Substitutions in a minibinder against a response regulator receiver domain protein

Target, response regulator receiver domain protein: MNPNPDAIRLLLVDDHPLVRDGLRLRLETVPRLHVVGEAGNAAAALAFLAASLANAPDGATLPHLVLMDLNMPGGGGLELTAQLHERYPQIAVLVLTMHNNPEYMVQAVKAGARGYLLKDEPAEEIVTAISAVMEGRSYFSASVALRLSQASAPATLLTQRERDVLRHIASGQANKQIAHALGLSVRTVETHRLNIKRKLGIDGQAELIKYAVENRGV

Starting minibinder: MIERIRRWFRRARRYVRRNDRRDAKRFYRDIRRALDEADPDKIDPEEFRRLKFLADLLEEAFRRMR

The two are predicted to dock like this:
């Protein structure tokens, strides 16, 4: 039988060891899913990612997706989500939490989360959500989807870094110039450009440039 | 009661990893029964929801064992 060429690397961020154990148990029943690390807090998550990048600077060992709990001691799940989006935009964040407050849901989307699941909902949704996010889609519970549709701000809320990149695109700068101006790698700029296109539903560079020029000051 | 459920979960997890379906199913049913019989007014609501989530994860893993 052919090996699974599409293994998905996961990092579990949750302060409860039993929750991480249960998640690992459930996720590892799916052959393409591999839990490559766990973190009990934001600092540990960042240390894991830094160590992974130090070992493989091209990012080949980074997780593809982080399961992110927002209920960590000292807070910081939303801030960590934003930091990951800023510093590791190639890593998708799927929030899995007990917070059913619509404001946390909106804040998670603004911070760059690609999905939001409640632990109160059927646990079978977790694998479905991972698959959807890895296929480039967003996955939200019915309550989150309803709240976002009522907010009239589409899931196109660009992060500050994405807005910065877009502004430089409007000025005609190439990726190398943008990377220099923002203190980012060229690879990171490319990932931001891809995320901008995905969030805006734009397929080509000409359309992205047109959008950037027409929306200066975004 | 919470600590007893946690111990049962850790044992059930061990049996699931060993693909020991009969014993895993037994512990899962004990965990579910204890949660169903629990007085939610006597348990920290967040802990109760967390234990229910853990039970759901175990159930899904057990279902995949066949």
């Amino acid at each position: 039988m052919n090996p699974n060429p599409d293994a998905i690397r996961l990092l579990l961020v949750d302060d409860h060891p039993l929750v991480r154990d249960g998640l690992r148990l459930r996720l590892e029943t799916v052959p393409r899913l591999h839990v490559v690390g766990e973190a009990g807090n934001a600092a540990a998550a960042l240390a894991f990612l830094a160590a992974s990048l130090a070992n493989a600077p091209d990012g080949a060992t980074l997780p593809h997706l982080v399961l992110m709990d927002l209920n960590m001691p000292g807070g910081g799940g939303l801030e960590l989500t934003a930091q990951l989006h800023e510093r590791y935009p190639q890593i998708a964040v799927l929030v899995l939490t007990m917070h059913n407050n619509p404001e946390y849901m909106v804040q998670a989307v603004k911070a760059g989360a690609r999905g939001y699941l409640l632990k109160d909902e059927p646990a079978e949704e977790i694998v479905t959500a991972i698959s959807a996010v890895m296929e480039g889609r967003s996955y939200f519970s019915a309550s989150v989807a309803l709240r976002l549709s009522q907010a009239s701000a589409p899931a196109t809320l660009l992060t500050q870094r994405e807005r910065d990149v877009l502004r430089h695109i409007a000025s005609g700068q190439a990726n190398k110039q943008i990377a220099h101006a923002l203190g980012l790698s060229v690879r990171t700029v490319e990932t931001h450009r891809l995320n901008i296109k995905r969030k805006l539903g734009i397929d080509g560079q000409a359309e992205l440039i047109k959008y950037a020029v027409e929306n200066r000051g975004v | 009661m919470i600590e007893r459920i946690r111990r049962w979960f850790r044992r059930a997890r061990r049996y699931v990893r060993r693909n020991d379906r009969r014993d895993a199913k037994r512990f899962y049913r004990d965990i579910r029964r204890a949660l169903d019989e629990a007085d939610p007014d006597k348990i920290d609501p967040e802990e109760f929801r967390r234990l229910k989530f853990l039970a759901d994860l175990l159930e899904e893993a057990f279902r995949r064992m066949r």

All structures and binding changes described here were computed from a model of each variant's interface, and none was measured.

The substitution F53Y was predicted to impair binding severely. In the parent, F53 on the binder's third helix sat among target V19, L23, L96, I126 and K119, whereas the variant could not be placed reliably. Tyrosine adds only a hydroxyl, so this largely nonpolar pocket probably lacked room or a hydrogen-bonding partner for it.

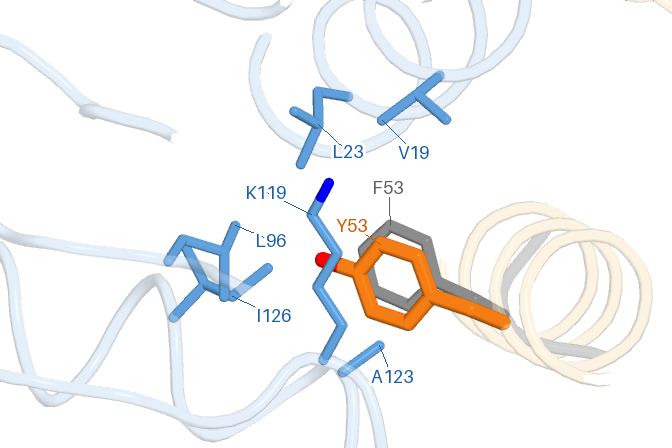
F53Y is shown with target V19, L23, L96, K119 and I126, with the old side chain gray, the new one orange and target residues blue. The close-ups each come from a single predicted structure, whose polar contacts are dashed; some don't hold up in repeat predictions, and the text doesn't count them.

R50W/L54A/E60W was also expected to reduce affinity greatly. In the parent's third helix, R50 hydrogen-bonded to target H16 and lay against V19 and M98, L54 covered target L18 and V19, and E60 adjoined target R26 and E124. No dependable complex emerged, so the effects of the bulky tryptophans and the shortened leucine could not be separated.

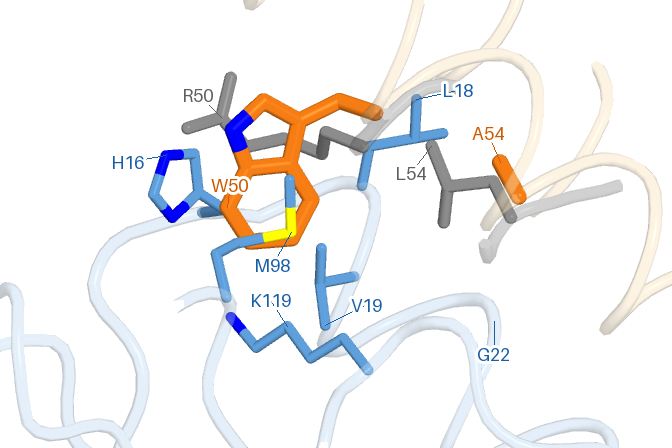
R50W and L54A are shown with target H16, L18, V19 and M98.

With L57M, the binder was predicted to bind more weakly. L57 had rested against target G22, L23 and R26; methionine gave up L23 and reached toward A123 and I126, while binder F53 lost I126. The branched leucine may have fitted better beside F53 than the longer, more flexible chain.

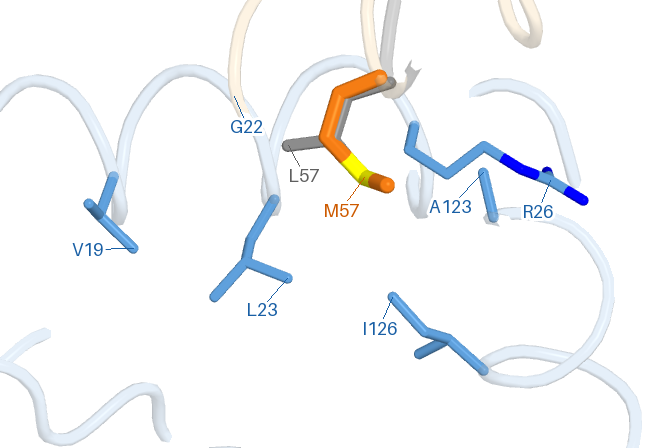
L57M is shown with target G22, L23, R26, A123 and I126.

R13K, in the first helix, was predicted to improve binding, and this variant became the parent. Like arginine, lysine formed a salt bridge with target D21 and touched L25, both residues combining a positive tip with a nonpolar stem. Binder R10 lost contact with target L18, and the contacts did not explain the gain.

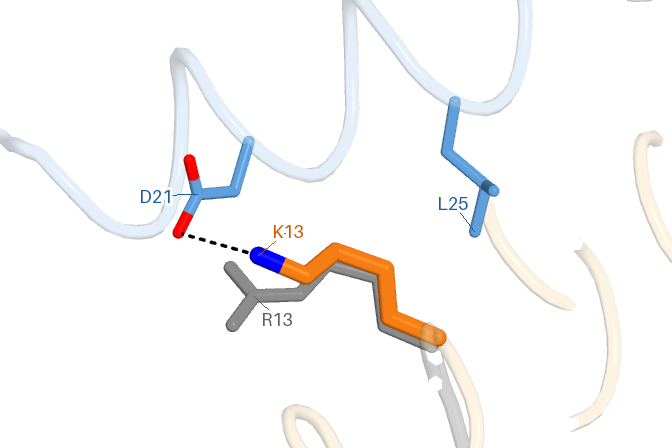
R13K is shown with target D21 and L25.

D56N/E60S/A61I was expected to enhance affinity and was carried forward. On the third helix, E60 had been close to the like charge of target E124, whereas serine hydrogen-bonded to both E124 and R26. A61 had touched only target L25, and isoleucine extended to R26 and T29. Position 56 only grazed target A123 before and after. Relief of repulsion and fuller nonpolar contact may both have helped, but neither was tested alone.

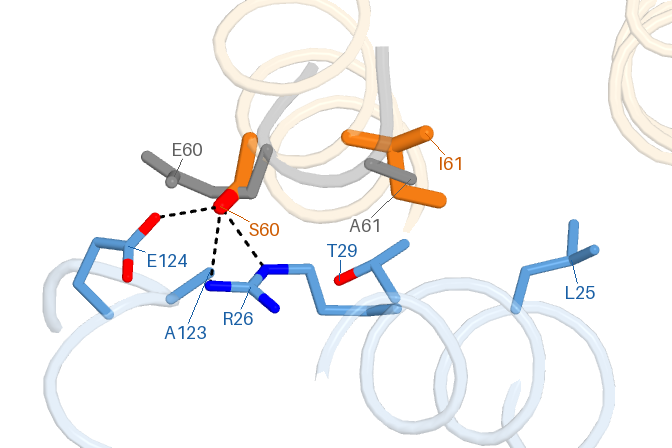
E60S and A61I are shown with target L25, R26, T29 and E124.

I61V/R64E was computed to be favorable and gave the next parent. Valine retained the contacts of isoleucine with target L25, R26 and T29. Near the binder's C terminus, R64 had faced the positive charge of target R26, while glutamate formed a salt bridge with it and also met T29. Turning repulsion into attraction was a plausible explanation, although the smaller residue at 61 may have contributed.

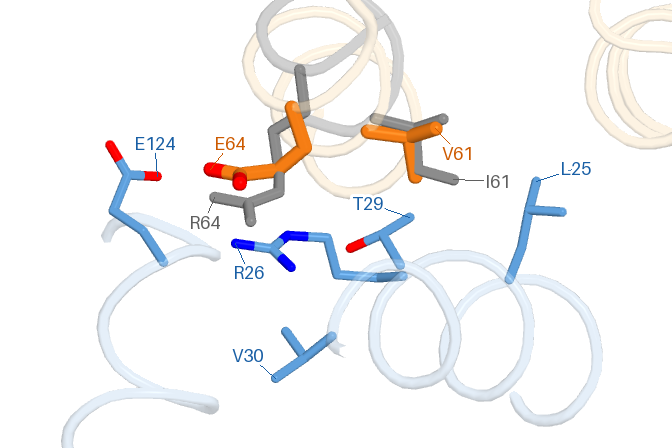
I61V and R64E are shown with target L25, R26 and T29.

For E46S/R50A/K52A, a large loss of affinity was predicted. The hydrogen bond from binder E46 to target N71 disappeared, and serine only brushed target H16. Alanine at 50 still touched H16 but lost the hydrogen bond to it and the contacts with V19 and M98. Position 52 had no persistent target contact in either form. Binder L54 also lost target V19, and K13 lost close contact with target D21, suggesting a broader loosening.

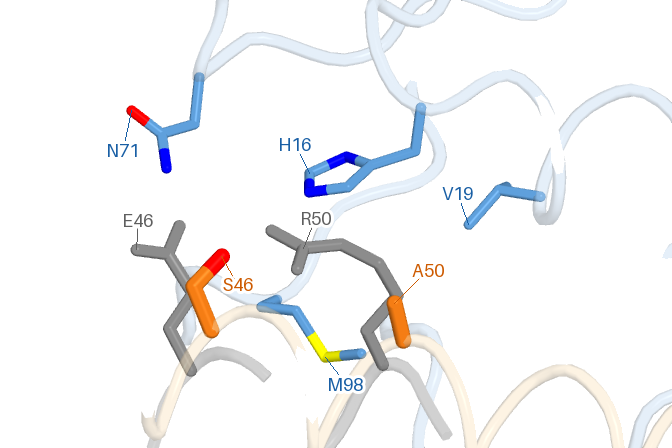
R50A and E46S are shown with target H16, V19, N71 and M98.

E46S/R50A/F53T was predicted to be strongly deleterious. The losses at binder positions 46 and 50 recurred, and threonine at 53 kept target V19 and K119 but no longer reached L23 or I126. The small polar side chain probably left the pocket underfilled. New hydrogen bonds from binder N56 to the target backbone at K119 and E121 evidently did not compensate.

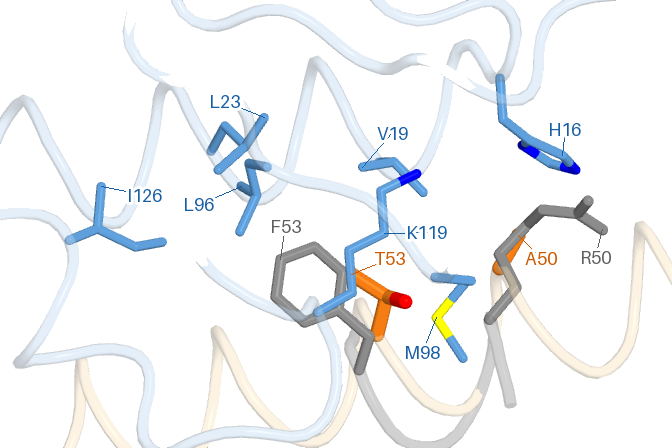
F53T and R50A are shown with target H16, V19, L23, M98, K119 and I126.

The D23G/A34M/V61I variant was predicted to bind much more weakly. Positions 23 and 34, in the binder's second helix, had no lasting target contact before or after, and isoleucine met the same target residues as V61. Contacts of binder K13 with target D21 and binder L54 with target V19 were diminished. Glycine may have destabilized its helix, or isoleucine may have fitted less well, but the cause remained unresolved.

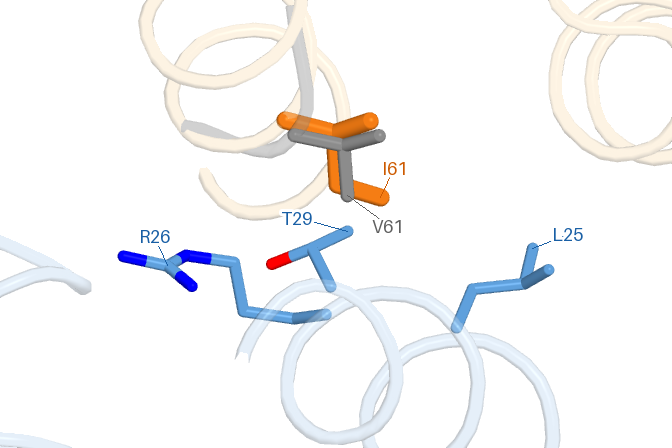
V61I is shown with target L25, R26 and T29.

V61A alone was expected to reduce affinity sharply. Alanine retained target L25 and R26 but fell short of T29, and binder E64 no longer lay against target R26. The branched side chain of valine therefore appeared to fill this patch and perhaps to support the neighboring glutamate.

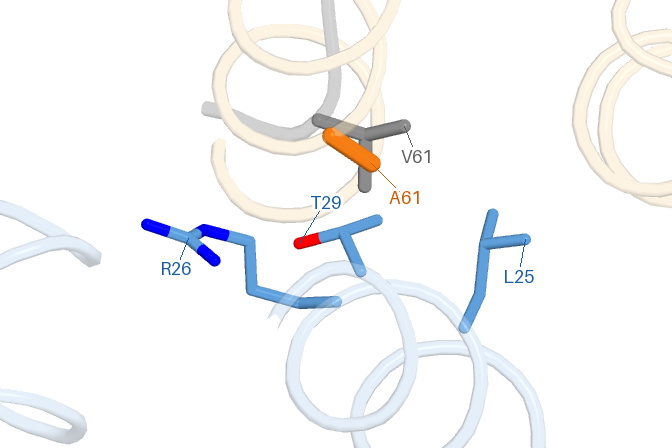
V61A is shown with target L25, R26 and T29.

R11L/D30E was predicted to be neutral, and the parent was retained. These positions, in the binder's first and second helices, made no sustained contact with the target in either design, consistent with the lack of effect.

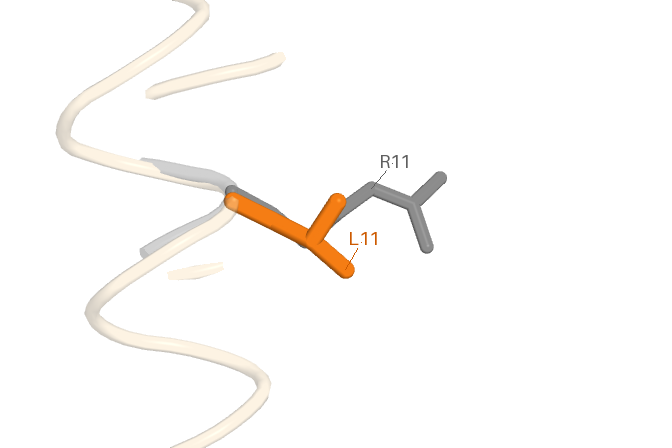
R11L is shown, with no target residue near enough to be drawn.

K42M/R49H/R50A was computed to be unfavorable. Binder loop position 42 stayed clear of the target, and histidine at 49 touched target M98 as arginine had. Alanine at 50 again lost the hydrogen bond to target H16 and the reach to V19 and M98, with the same losses at binder K13 and L54 as before. Removal of R50 was thus the likeliest cause, though it was not isolated.

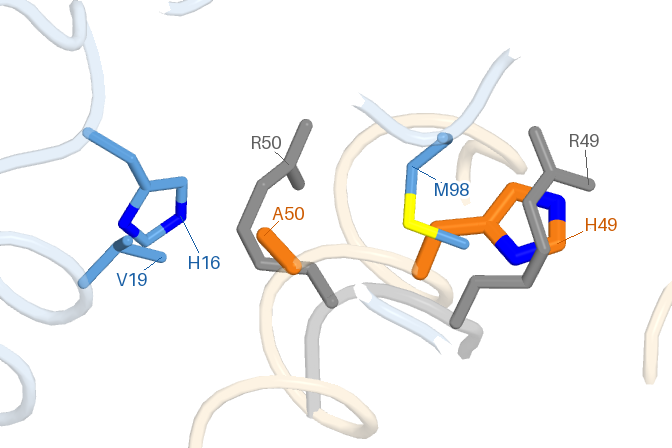
R50A and R49H are shown with target H16, V19 and M98.

R50A/F53T was predicted to impair binding greatly. Binder A50 touched only target H16, T53 lost target L23 and I126, and F9 shifted from target L18 to L25. Because E46 was retained here, shortening the side chains at 50 and 53 was enough for a large predicted loss, probably by depleting the center of the interface.

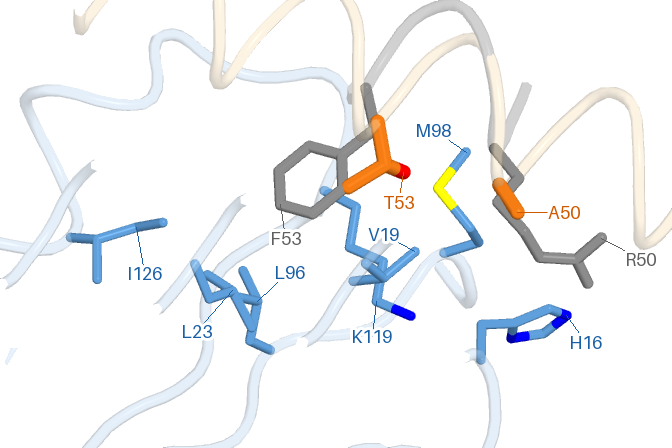
F53T and R50A are shown with target H16, V19, L23, M98, K119 and I126.

A steep fall in affinity was expected for F53Y/L57Y/R63H, which yielded no trustworthy binding arrangement. In the parent, F53 and L57 shared the nonpolar surface around target L23, and R63 formed a salt bridge with target E124. Tyrosine at 57 may have crowded that surface, and histidine is shorter than arginine and mostly uncharged. However, F53Y alone had been similarly disruptive in the starting design and could have sufficed.

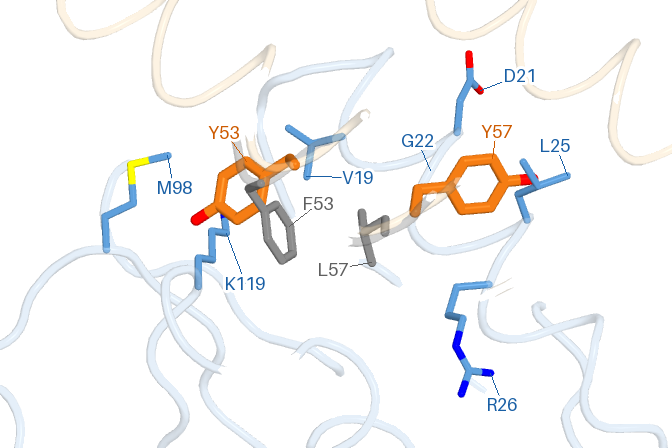
L57Y and F53Y are shown on the parent's pose with target V19, G22, R26 and K119.

R18E/V61I was predicted to be highly deleterious. Position 18 in the binder's first helix had no stable target contact with either charge. I61 again met target L25, R26 and T29, but binder E64 lost close contact with R26. Both variants that restored isoleucine fared poorly, suggesting that valine better suited a binder carrying E64. Each contained other substitutions, however, and isoleucine had been part of an earlier predicted gain.

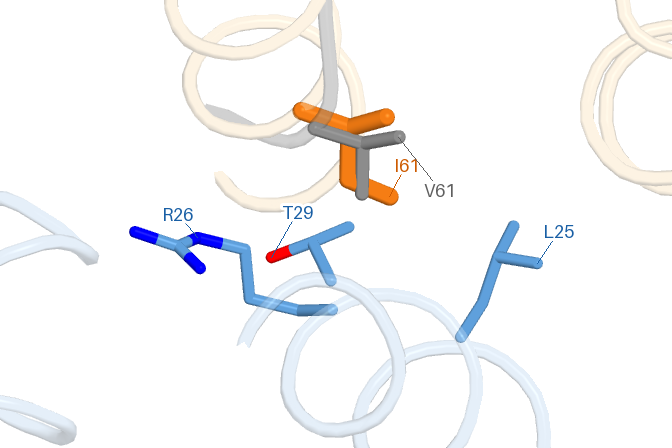
V61I is shown with target L25, R26 and T29.

R49H was predicted to leave binding essentially unchanged and was not adopted. Histidine preserved the contact with target M98, so arginine appeared dispensable here. This also pointed away from R49H as the cause of the predicted loss in K42M/R49H/R50A.

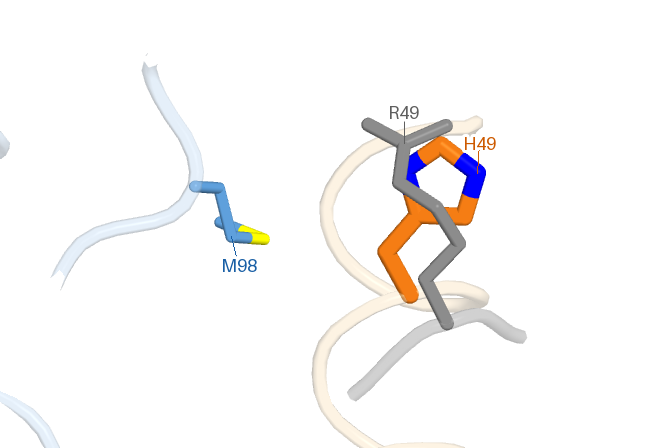
R49H is shown with target M98.

The best design overall carried R13K/D56N/E60S/A61V/R64E relative to the start. It had a confidently modelled interface and was predicted to bind much more tightly than the starting minibinder.

Final minibinder: MIERIRRWFRRAKRYVRRNDRRDAKRFYRDIRRALDEADPDKIDPEEFRRLKFLANLLESVFREMR

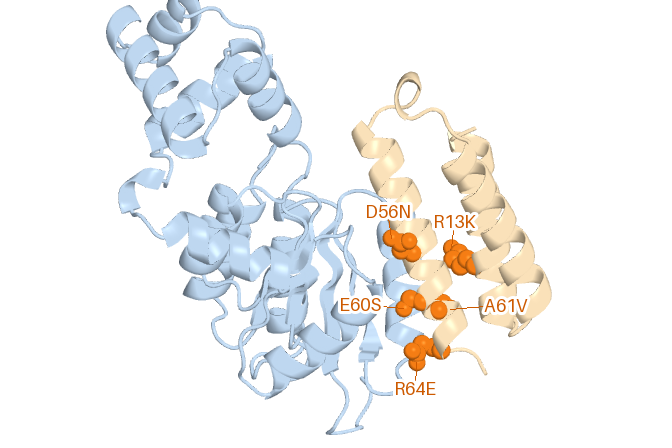
The final complex is shown with the target pale blue, the binder pale orange and side chains that differ from the start as orange spheres.

The predictions favored a closely fitted nonpolar center on the binder's third helix: phenylalanine at 53 against target V19, L23 and I126, leucine at 57 against target G22, L23 and R26, and valine at 61 against target L25, R26 and T29. Leucine at 54 covered target L18 and V19. The long arginine at 50, hydrogen-bonded to target H16, also appeared important, since every variant lacking it was predicted to bind more weakly, although it was never replaced alone.

Around this center, the predictions favored complementary polar residues: lysine at 13 for target D21, a small neutral serine at 60 and glutamate at 64 for target R26. The final design also paired R17 with target E28 and R63 with target E124, and hydrogen-bonded E46 to target N71, though these were not tested individually. Position 49 tolerated histidine. The predictions argued against tyrosine at 53, methionine at 57, alanine at 61, shortening 50 and 53 together and, less directly, placing like charges beside target R26 or E124.